The target is an AsnC family protein from Alphaproteobacteria.

Target sequence: MSTCVFIQIRCTPGTTYKVAEEIALREIHSELYSTSGEYDLLLKLYIPETDDVGHFINENLLVIPNIERSLTTMTFKAF

Starting antibody Fv, with heavy chain (HC) and light chain (LC) each numbered sequentially: VH: EVQLVESGGGLVQPGGSLRLSCAASGFTFGDRAMHWVRQAPGKGLEWVASIYANFGRTSYADSVKGRFTISADTSKNTAYLQMNSLRAEDTAVYYCARISGGAFDEYGYRGFYYWGQGTLVTVSS VL: DIQMTQSPSSLSASVGDRVTITCRASQSIENFRLAWYQQKPGKAPKLLIYSASNLQSGVPSRFSGSRSGTDFTLTISSLQPEDFATYYCQQRSSSYPLTFGQGTKVELK

Computed backbone of the complex, before any changes:
């Protein structure tokens, strides 16, 4: 089983598509979109229940250059 | 259902060229990388090249860099491997492969679940 | 580049034996990057295990995967006649190249 997580990502100005490419090349995402507003990318991913969510994100996402901040939203139930 | 079908293999002399095709169906093309993996007779698996069509990004193994070109035609859901300056050591079955799912798959980080049947390339004089 | 060193290169075993195959990464990799494949002669590889320890749907529970440091292990708890095949580990890093172990051929005695 896996936990569904949404992550909004704010990128260094001018780097959004470069950050998106790095996420995509790692193939860790279920869905990935560019967005308007305070954040630049919206990432949906599934994290194995055997993994610590924080460690997974730190080691597989936040190592990517040009991420200024992120907001992780844990989910509990899909309707 | 997802299907990958390779074609274009055959017999070619050293120094020659071939173009392989990997026709894909049953998923959104371009939102995942498509990979070529080869296997020489009696040998192990070797990654050859990858393309992520939505970003125009390509990657190559050192053994083929400069000789092989991977490309994609998203309107035909097809990836291509143009192989030039072929050598005897390029003799192999060539597979295309990808991870399970696409943009709508809840488990997009699985290993290569989808494989084609392979197409044989023989390089000999 | 990340090299995957797989051992043994071949083994012979009897039906019912416990079989263990090891794959060592040349540097630390994340669990989700590691997969195991089974390949029978004349066929494409088949995904057995993803993310180091997760069984792909339809794979018998006698197969398991584990990790100790940079050593990843595939275990077949009780070898069956249909398990005669070659097994490969693979790392799938976003920093190419993607690399496979050299394979382990499992032969029935």
């Amino acid at each position: 089983m896996s936990t569904c997580v949404f992550i909004q990502i704010r990128c260094t100005p001018g780097t959004t598509y470069k950050v998106a490419e790095e996420i995509a090349l790692r193939e860790i995402h279920s869905e990935l979109y560019s967005t308007s507003g305070e954040y630049d990318l919206l990432l949906k991913l599934y994290i194995p229940e055997t993994d610590d969510v924080g460690h997974f994100i730190n080691e597989n996402l936040l190592v990517i250059p040009n991420i200024e901040r992120s907001l992780t939203t844990m989910t509990f139930k899909a309707f | 259902e997802v299907q990958l079908v390779e074609s274009g293999g055959g017999l070619v002399q050293p120094g020659g060229s071939l173009r392989l095709s990997c026709a894909a169906s049953g998923f959104t093309f371009g939102d995942r990388a498509m990979h070529w993996v080869r296997q020489a007779p009696g040998k192990g698996l070797e990654w050859v090249a990858s393309i992520y069509a939505n970003f125009g990004r390509t990657s190559y193994a050192d053994s083929v860099k400069g000789r092989f070109t991977i490309s994609a035609d998203t309107s035909k859901n097809t990836a291509y491997l143009q192989m030039n300056s072929l050598r005897a050591e390029d003799t192999a079955v060539y597979y295309c492969a990808r991870i399970s799912g696409g943009a709508f798959d809840e488990y997009g980080y699985r290993g290569f679940y989808y494989w084609g049947q392979g197409t044989l390339v023989t390089v000999s004089s | 580049d990340i090299q995957m060193t797989q051992s043994p290169s071949s083994l012979s075993a009897s039906v019912g034996d416990r079989v263990t195959i090891t794959c060592r990464a040349s540097q630390s990799i994340e669990n989700f990057r590691l997969a195991w494949y089974q390949q029978k002669p004349g066929k494409a590889p088949k995904l057995l295990i993803y993310s180091a320890s997760n069984l792909q749907s339809g794979v018998p529970s006698r197969f398991s995967g584990s990790r100790s440091g940079t050593d990843f292990t595939l275990t077949i708890s009780s070898l069956q006649p249909e398990d005669f095949a070659t097994y490969y580990c693979q790392q799938r890093s976003s920093s190419y190249p993607l690399t496979f172990g050299q394979g382990t051929k499992v032969e029935l005695k």

All structures and changes in binding described here were predicted by computation, and none was measured.

## Variant 1: HC A33L + LC N54R

This pair was a predicted gain over the starting design. In CDR-H1, HC Ala33 had offered a backbone hydrogen bond to target Glu27, whereas leucine lay against both Leu25 and Glu27. In CDR-L2, LC Asn54 had made no lasting contact, and arginine reached target Met1. Extra nonpolar contact near Leu25 may have helped, but neither mutation was tested alone. Both entered the baseline.

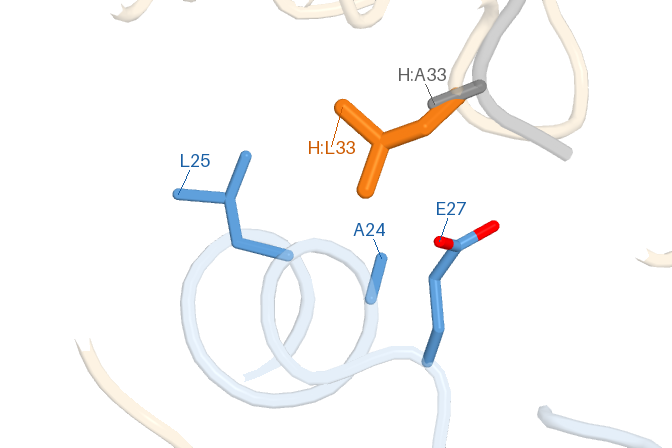
HC A33L beside target Ala24, Leu25 and Glu27, with the old side chain gray, the new one orange and target residues blue. Here and below, any dashes link polar atoms that lie close in one sampled model; the discussion ignores those that don't recur across predictions.

## Variant 2: HC F104P + Y107P

Putting these prolines into CDR-H3 left predicted binding about the same. HC Phe104 had rested against target Glu31, while Pro104 made a backbone hydrogen bond to Tyr46. HC position 107 only grazed Tyr46 with either side chain. Elsewhere, LC Asn31 lost its hydrogen bonds to target Thr50 and Asp51, so gains and losses may have cancelled. The baseline stayed.

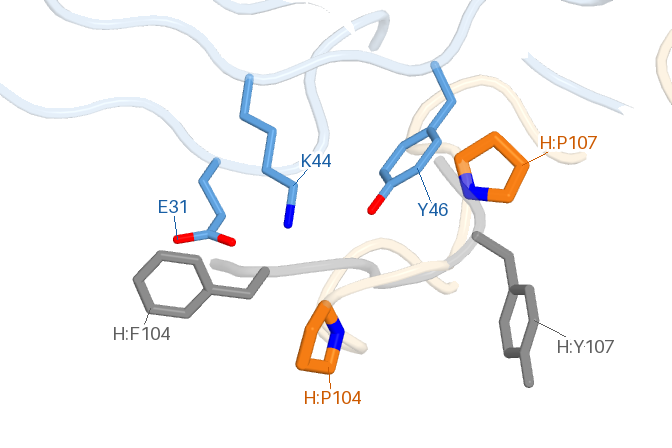
HC F104P + Y107P near target Glu31, Lys44 and Tyr46, with the old binder overlaid on the new pose.

## Variant 3: HC F104D + D105A

The prediction put this pair level with the baseline, and it was not kept. HC Asp104 lacked the phenylalanine's contact with target Glu31. HC Asp105 had made a backbone hydrogen bond to target Ser30, while alanine just brushed Tyr46. These CDR-H3 contacts apparently contributed little in this setting.

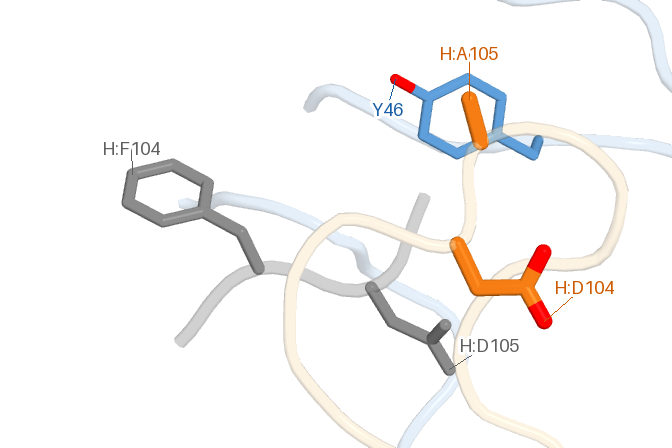
HC F104D + D105A near target Tyr46, with the old binder overlaid on the new pose.

## Variant 4: LC R92S

Serine at this CDR-L3 position made no real difference in silico. LC Arg92 had formed a salt bridge with target Glu27, and serine made no persistent contact. Meanwhile, HC Arg32 and Tyr52 gained hydrogen bonds to target His29. The bridge looked dispensable, perhaps because other contacts compensated. The baseline was unchanged.

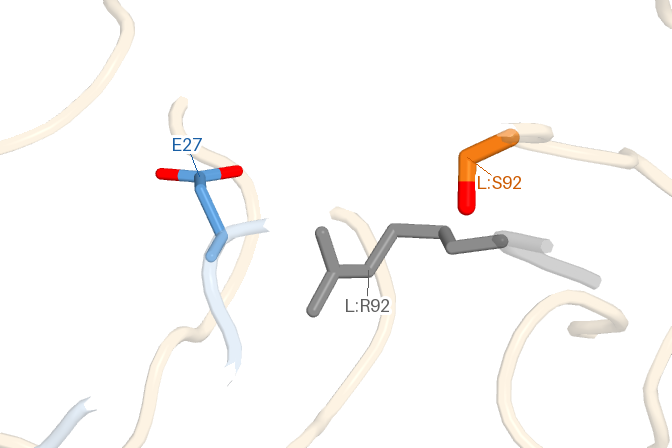
LC R92S beside target Glu27.

## Variant 5: HC L33M + LC F32Y

This variant came out behind in the prediction and was dropped. HC Met33 kept leucine's contacts with target Leu25 and Glu27, adding a backbone hydrogen bond to Glu27. In CDR-L1, LC Tyr32 still met target Phe56 and Asn60 but lost phenylalanine's Pro48 contact and backbone hydrogen bond to Asp51. Neighboring LC Glu30 and Asn31 also lost hydrogen bonds. The added hydroxyl may have fitted this largely nonpolar patch poorly, although methionine could share the blame.

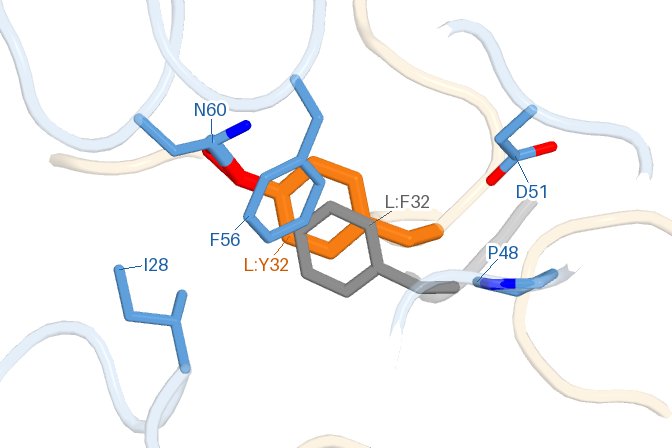
LC F32Y among target Ile28, Pro48, Asp51, Phe56 and Asn60.

## Variant 6: HC Y109S

Predicted binding held steady with this CDR-H3 mutation. HC Tyr109 had leaned against target Glu27, which the much smaller serine hardly reached. The ring seemed to add little in that pose, but removing it brought no advantage, so tyrosine stayed.

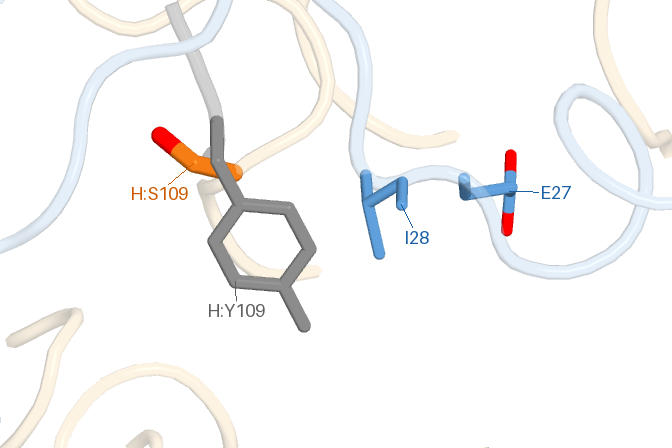
HC Y109S near target Glu27 and Ile28.

## Variant 7: LC E30Q + R92L

Together, these mutations outperformed the baseline in silico. In CDR-L1, LC Gln30 preserved glutamate's hydrogen bond to target Asn60 and added contact with Glu59. A neutral amide plausibly suited that acidic neighbor better than a carboxylate did. LC Leu92 gave up the salt bridge to target Glu27 without making a stable contact of its own, while HC Arg32 picked up a bridge to that glutamate.

Removing LC Arg92 had been neutral in variant 4, which hinted at a role for Gln30, but leucine's effect was never isolated. Both mutations were carried forward.

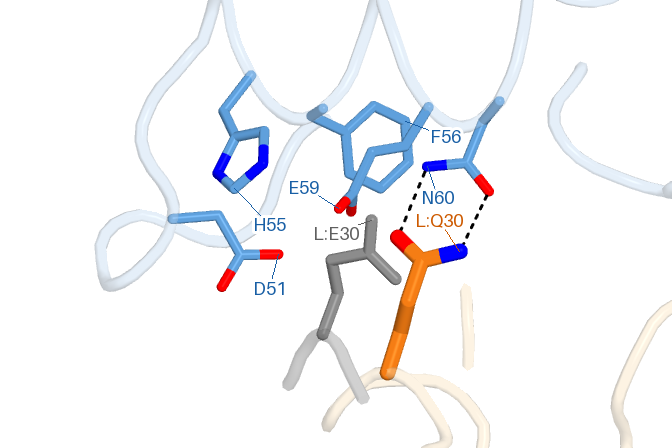
LC E30Q with target Asp51, His55, Phe56, Glu59 and Asn60.

## Variant 8: HC I99K + E106M

These CDR-H3 mutations were predicted to weaken binding. HC Lys99 retained isoleucine's contact with target Glu27 and added a salt bridge, but the bridge from HC Arg32 disappeared. HC Met106 traded glutamate's backbone hydrogen bond to target Ser2 for contact with Tyr46. Lysine may simply have displaced an existing charge partner while being costlier to bury than isoleucine. The separate effects were unresolved, and neither mutation was kept.

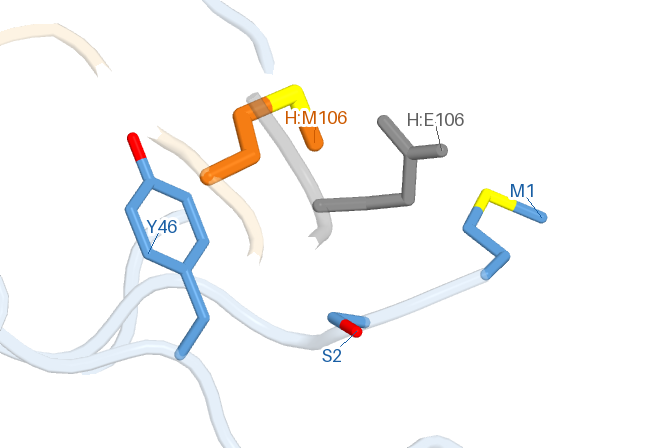
HC E106M near target Met1, Ser2 and Tyr46.

## Variant 9: HC D105G + LC R33I

The result was a predicted loss, leaving the baseline in place. HC position 105 made only glancing contact with target Tyr46 before and after. In CDR-L1, LC Arg33 had hydrogen-bonded to the backbone of target Arg26, which isoleucine's side chain could not do. HC Tyr109 also lost its hold on target Ile28. The missing hydrogen bond was a plausible cause, as was extra CDR-H3 flexibility from glycine.

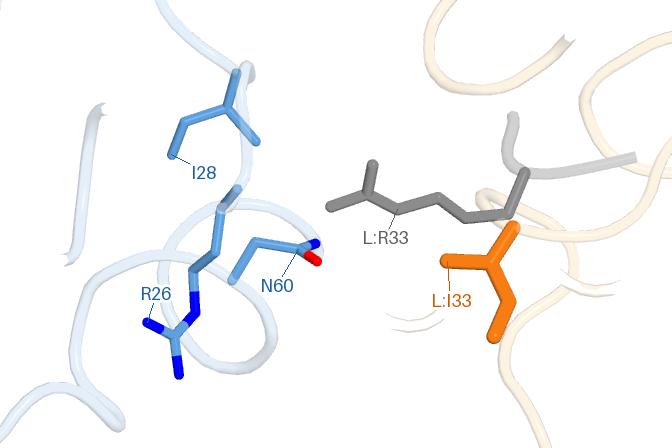
LC R33I near target Arg26, Ile28 and Asn60.

## Variant 10: HC R57S

This CDR-H2 mutation was predicted to strengthen binding and joined the baseline. HC Arg57 had lain along Glu21 and Leu25 on a target helix, forming a salt bridge with Glu21. Serine hydrogen-bonded to Glu21 instead and still touched Leu25. A short polar group may have satisfied the glutamate without the cost of immobilizing and desolvating a long, charged side chain.

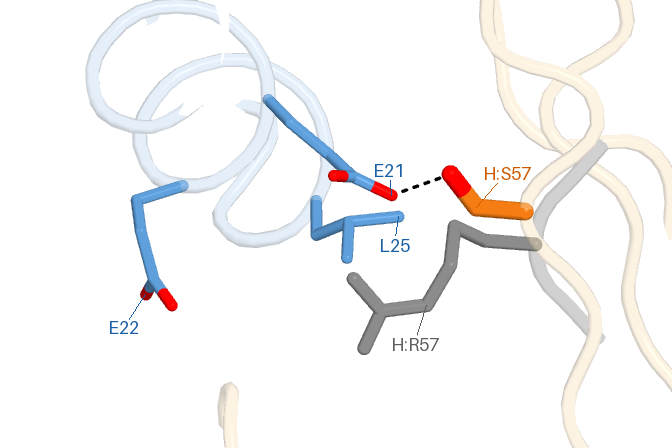
HC R57S beside target Glu21, Glu22 and Leu25.

## Variant 11: HC R110N

Asparagine here underperformed in silico and was set aside. Neither residue at this CDR-H3 position touched the target consistently, so the contacts did not explain the result. An effect on loop shape or overall charge was possible.

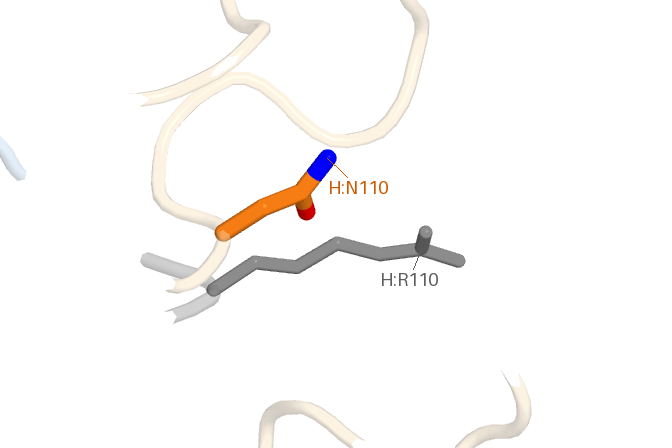
HC R110N, with no target residue close enough to be drawn.

## Variant 12: HC F104P + Y109P

A large predicted loss followed, and the pair was discarded. HC position 104 stayed at the fringe, near target Ser30. In this baseline, HC Tyr109 sat against target Tyr46 and Pro48 and hydrogen-bonded to the Tyr46 backbone. Proline lost all of that and met Glu27 and Ile28 instead. HC Tyr52 also let go of target His29, and HC Ser57 of Leu25, suggesting that the disturbance spread beyond CDR-H3.

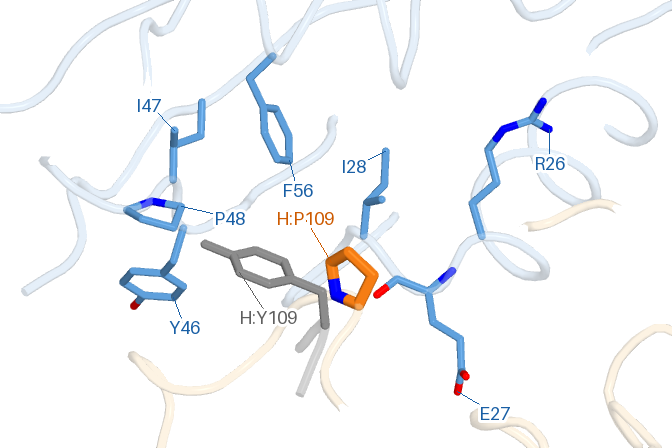
HC Y109P with target Arg26, Glu27, Ile28, Tyr46, Ile47, Pro48 and Phe56.

## Variant 13: HC Y109P + LC S95P

This combination fell behind the baseline in the prediction and was not adopted. HC Pro109 again lacked tyrosine's contacts with target Tyr46 and Pro48, this time touching His29. LC position 95, in CDR-L3, stayed clear of the target with either residue.

Both losing variants shared Y109P, making it a suspect, though it was never tested alone. Serine had been tolerated there earlier, so the problem may have been proline's backbone constraint, or tyrosine may have mattered more once it sat against Tyr46.

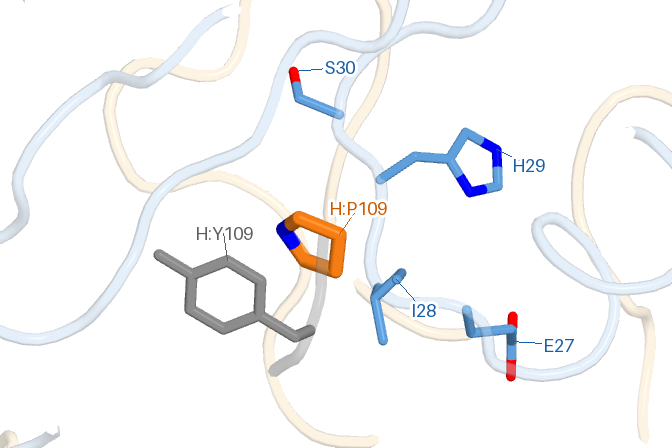
HC Y109P near target Glu27, Ile28, His29 and Ser30, with the old binder overlaid on the new pose.

## Variant 14: HC F104P + Y107P

On the updated baseline, the pair from variant 2 came out far behind in the prediction and was rejected. HC Phe104 had only skimmed target Ser30, and HC Tyr107 had no sustained contact. Pro104 gained a backbone hydrogen bond to target Tyr46, and Pro107 settled against that residue. However, HC Tyr52 lost its packing against target His29, and HC Ser57 lost Leu25. A stiffer CDR-H3 may have pulled CDR-H2 out of position, a cost that apparently depended on the surrounding mutations.

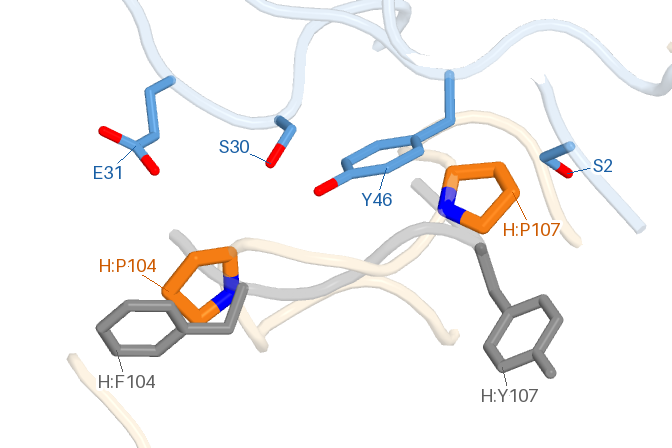
HC F104P + Y107P near target Ser2, Ser30, Glu31 and Tyr46.

## Variant 15: HC I99V

Valine was essentially neutral in the prediction. HC Ile99 had rested against target Glu27, and the shorter side chain made only marginal contact. Close packing here seemed to matter little, and isoleucine was retained.

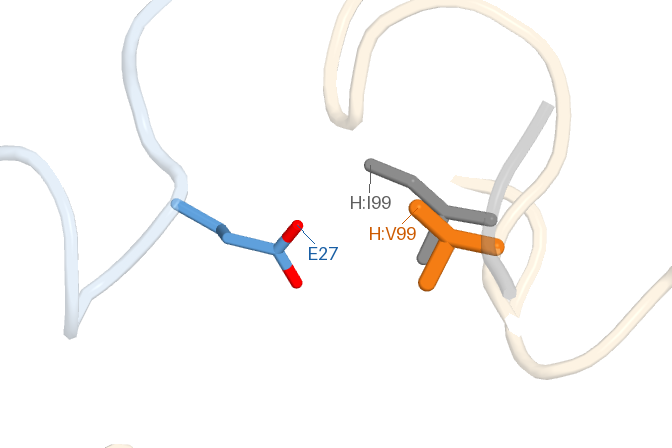
HC I99V beside target Glu27.

## The resulting design

The best design was variant 10, carrying HC A33L + R57S and LC E30Q + N54R + R92L. It showed a large predicted gain over the start, with moderate confidence in the modelled interface.

Its sequence: VH: EVQLVESGGGLVQPGGSLRLSCAASGFTFGDRLMHWVRQAPGKGLEWVASIYANFGSTSYADSVKGRFTISADTSKNTAYLQMNSLRAEDTAVYYCARISGGAFDEYGYRGFYYWGQGTLVTVSS VL: DIQMTQSPSSLSASVGDRVTITCRASQSIQNFRLAWYQQKPGKAPKLLIYSASRLQSGVPSRFSGSRSGTDFTLTISSLQPEDFATYYCQQLSSSYPLTFGQGTKVELK

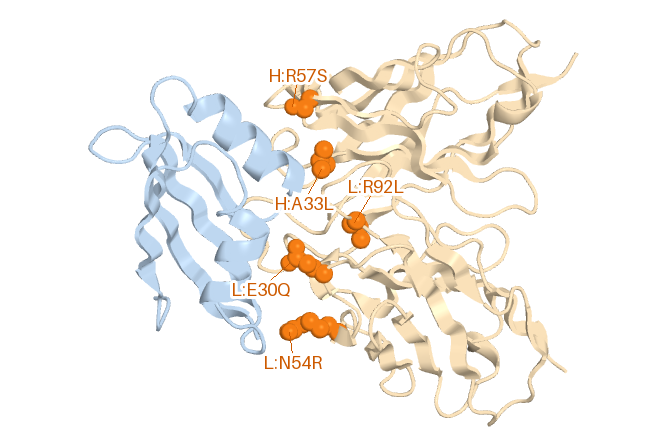
The whole final complex, with the target pale blue, the binder pale orange and side chains that differ from the start as orange spheres.

## What the predictions favored

Along the target helix spanning Ala20 to Leu25, the predictions favored nonpolar contact from HC Leu33, Tyr52 and Phe55, with a small polar residue at HC 57 facing Glu21. In the adjoining target loop, His29 was held by hydrogen bonds from HC Arg32, Tyr52 and the Asp31 backbone. Target Glu27 was accommodated by HC Leu33 and Ile99, and salt bridges to it from LC 92 or HC 99 offered no evident advantage.

HC Tyr109 supplied an aromatic ring against target Tyr46 and Pro48, and LC Phe32 covered Ile28, Phe56 and Asn60. The favored polar partners were a neutral amide at LC 30 for target Asn60 and arginine at LC 33 for the Arg26 backbone. Several of these preferences rested on paired mutations or modelled contacts alone.

The predictions argued against prolines in CDR-H3 of the improved design and against replacing HC Arg110 with asparagine. More tentatively, they disfavored lysine at HC 99, tyrosine at LC 32 and isoleucine at LC 33.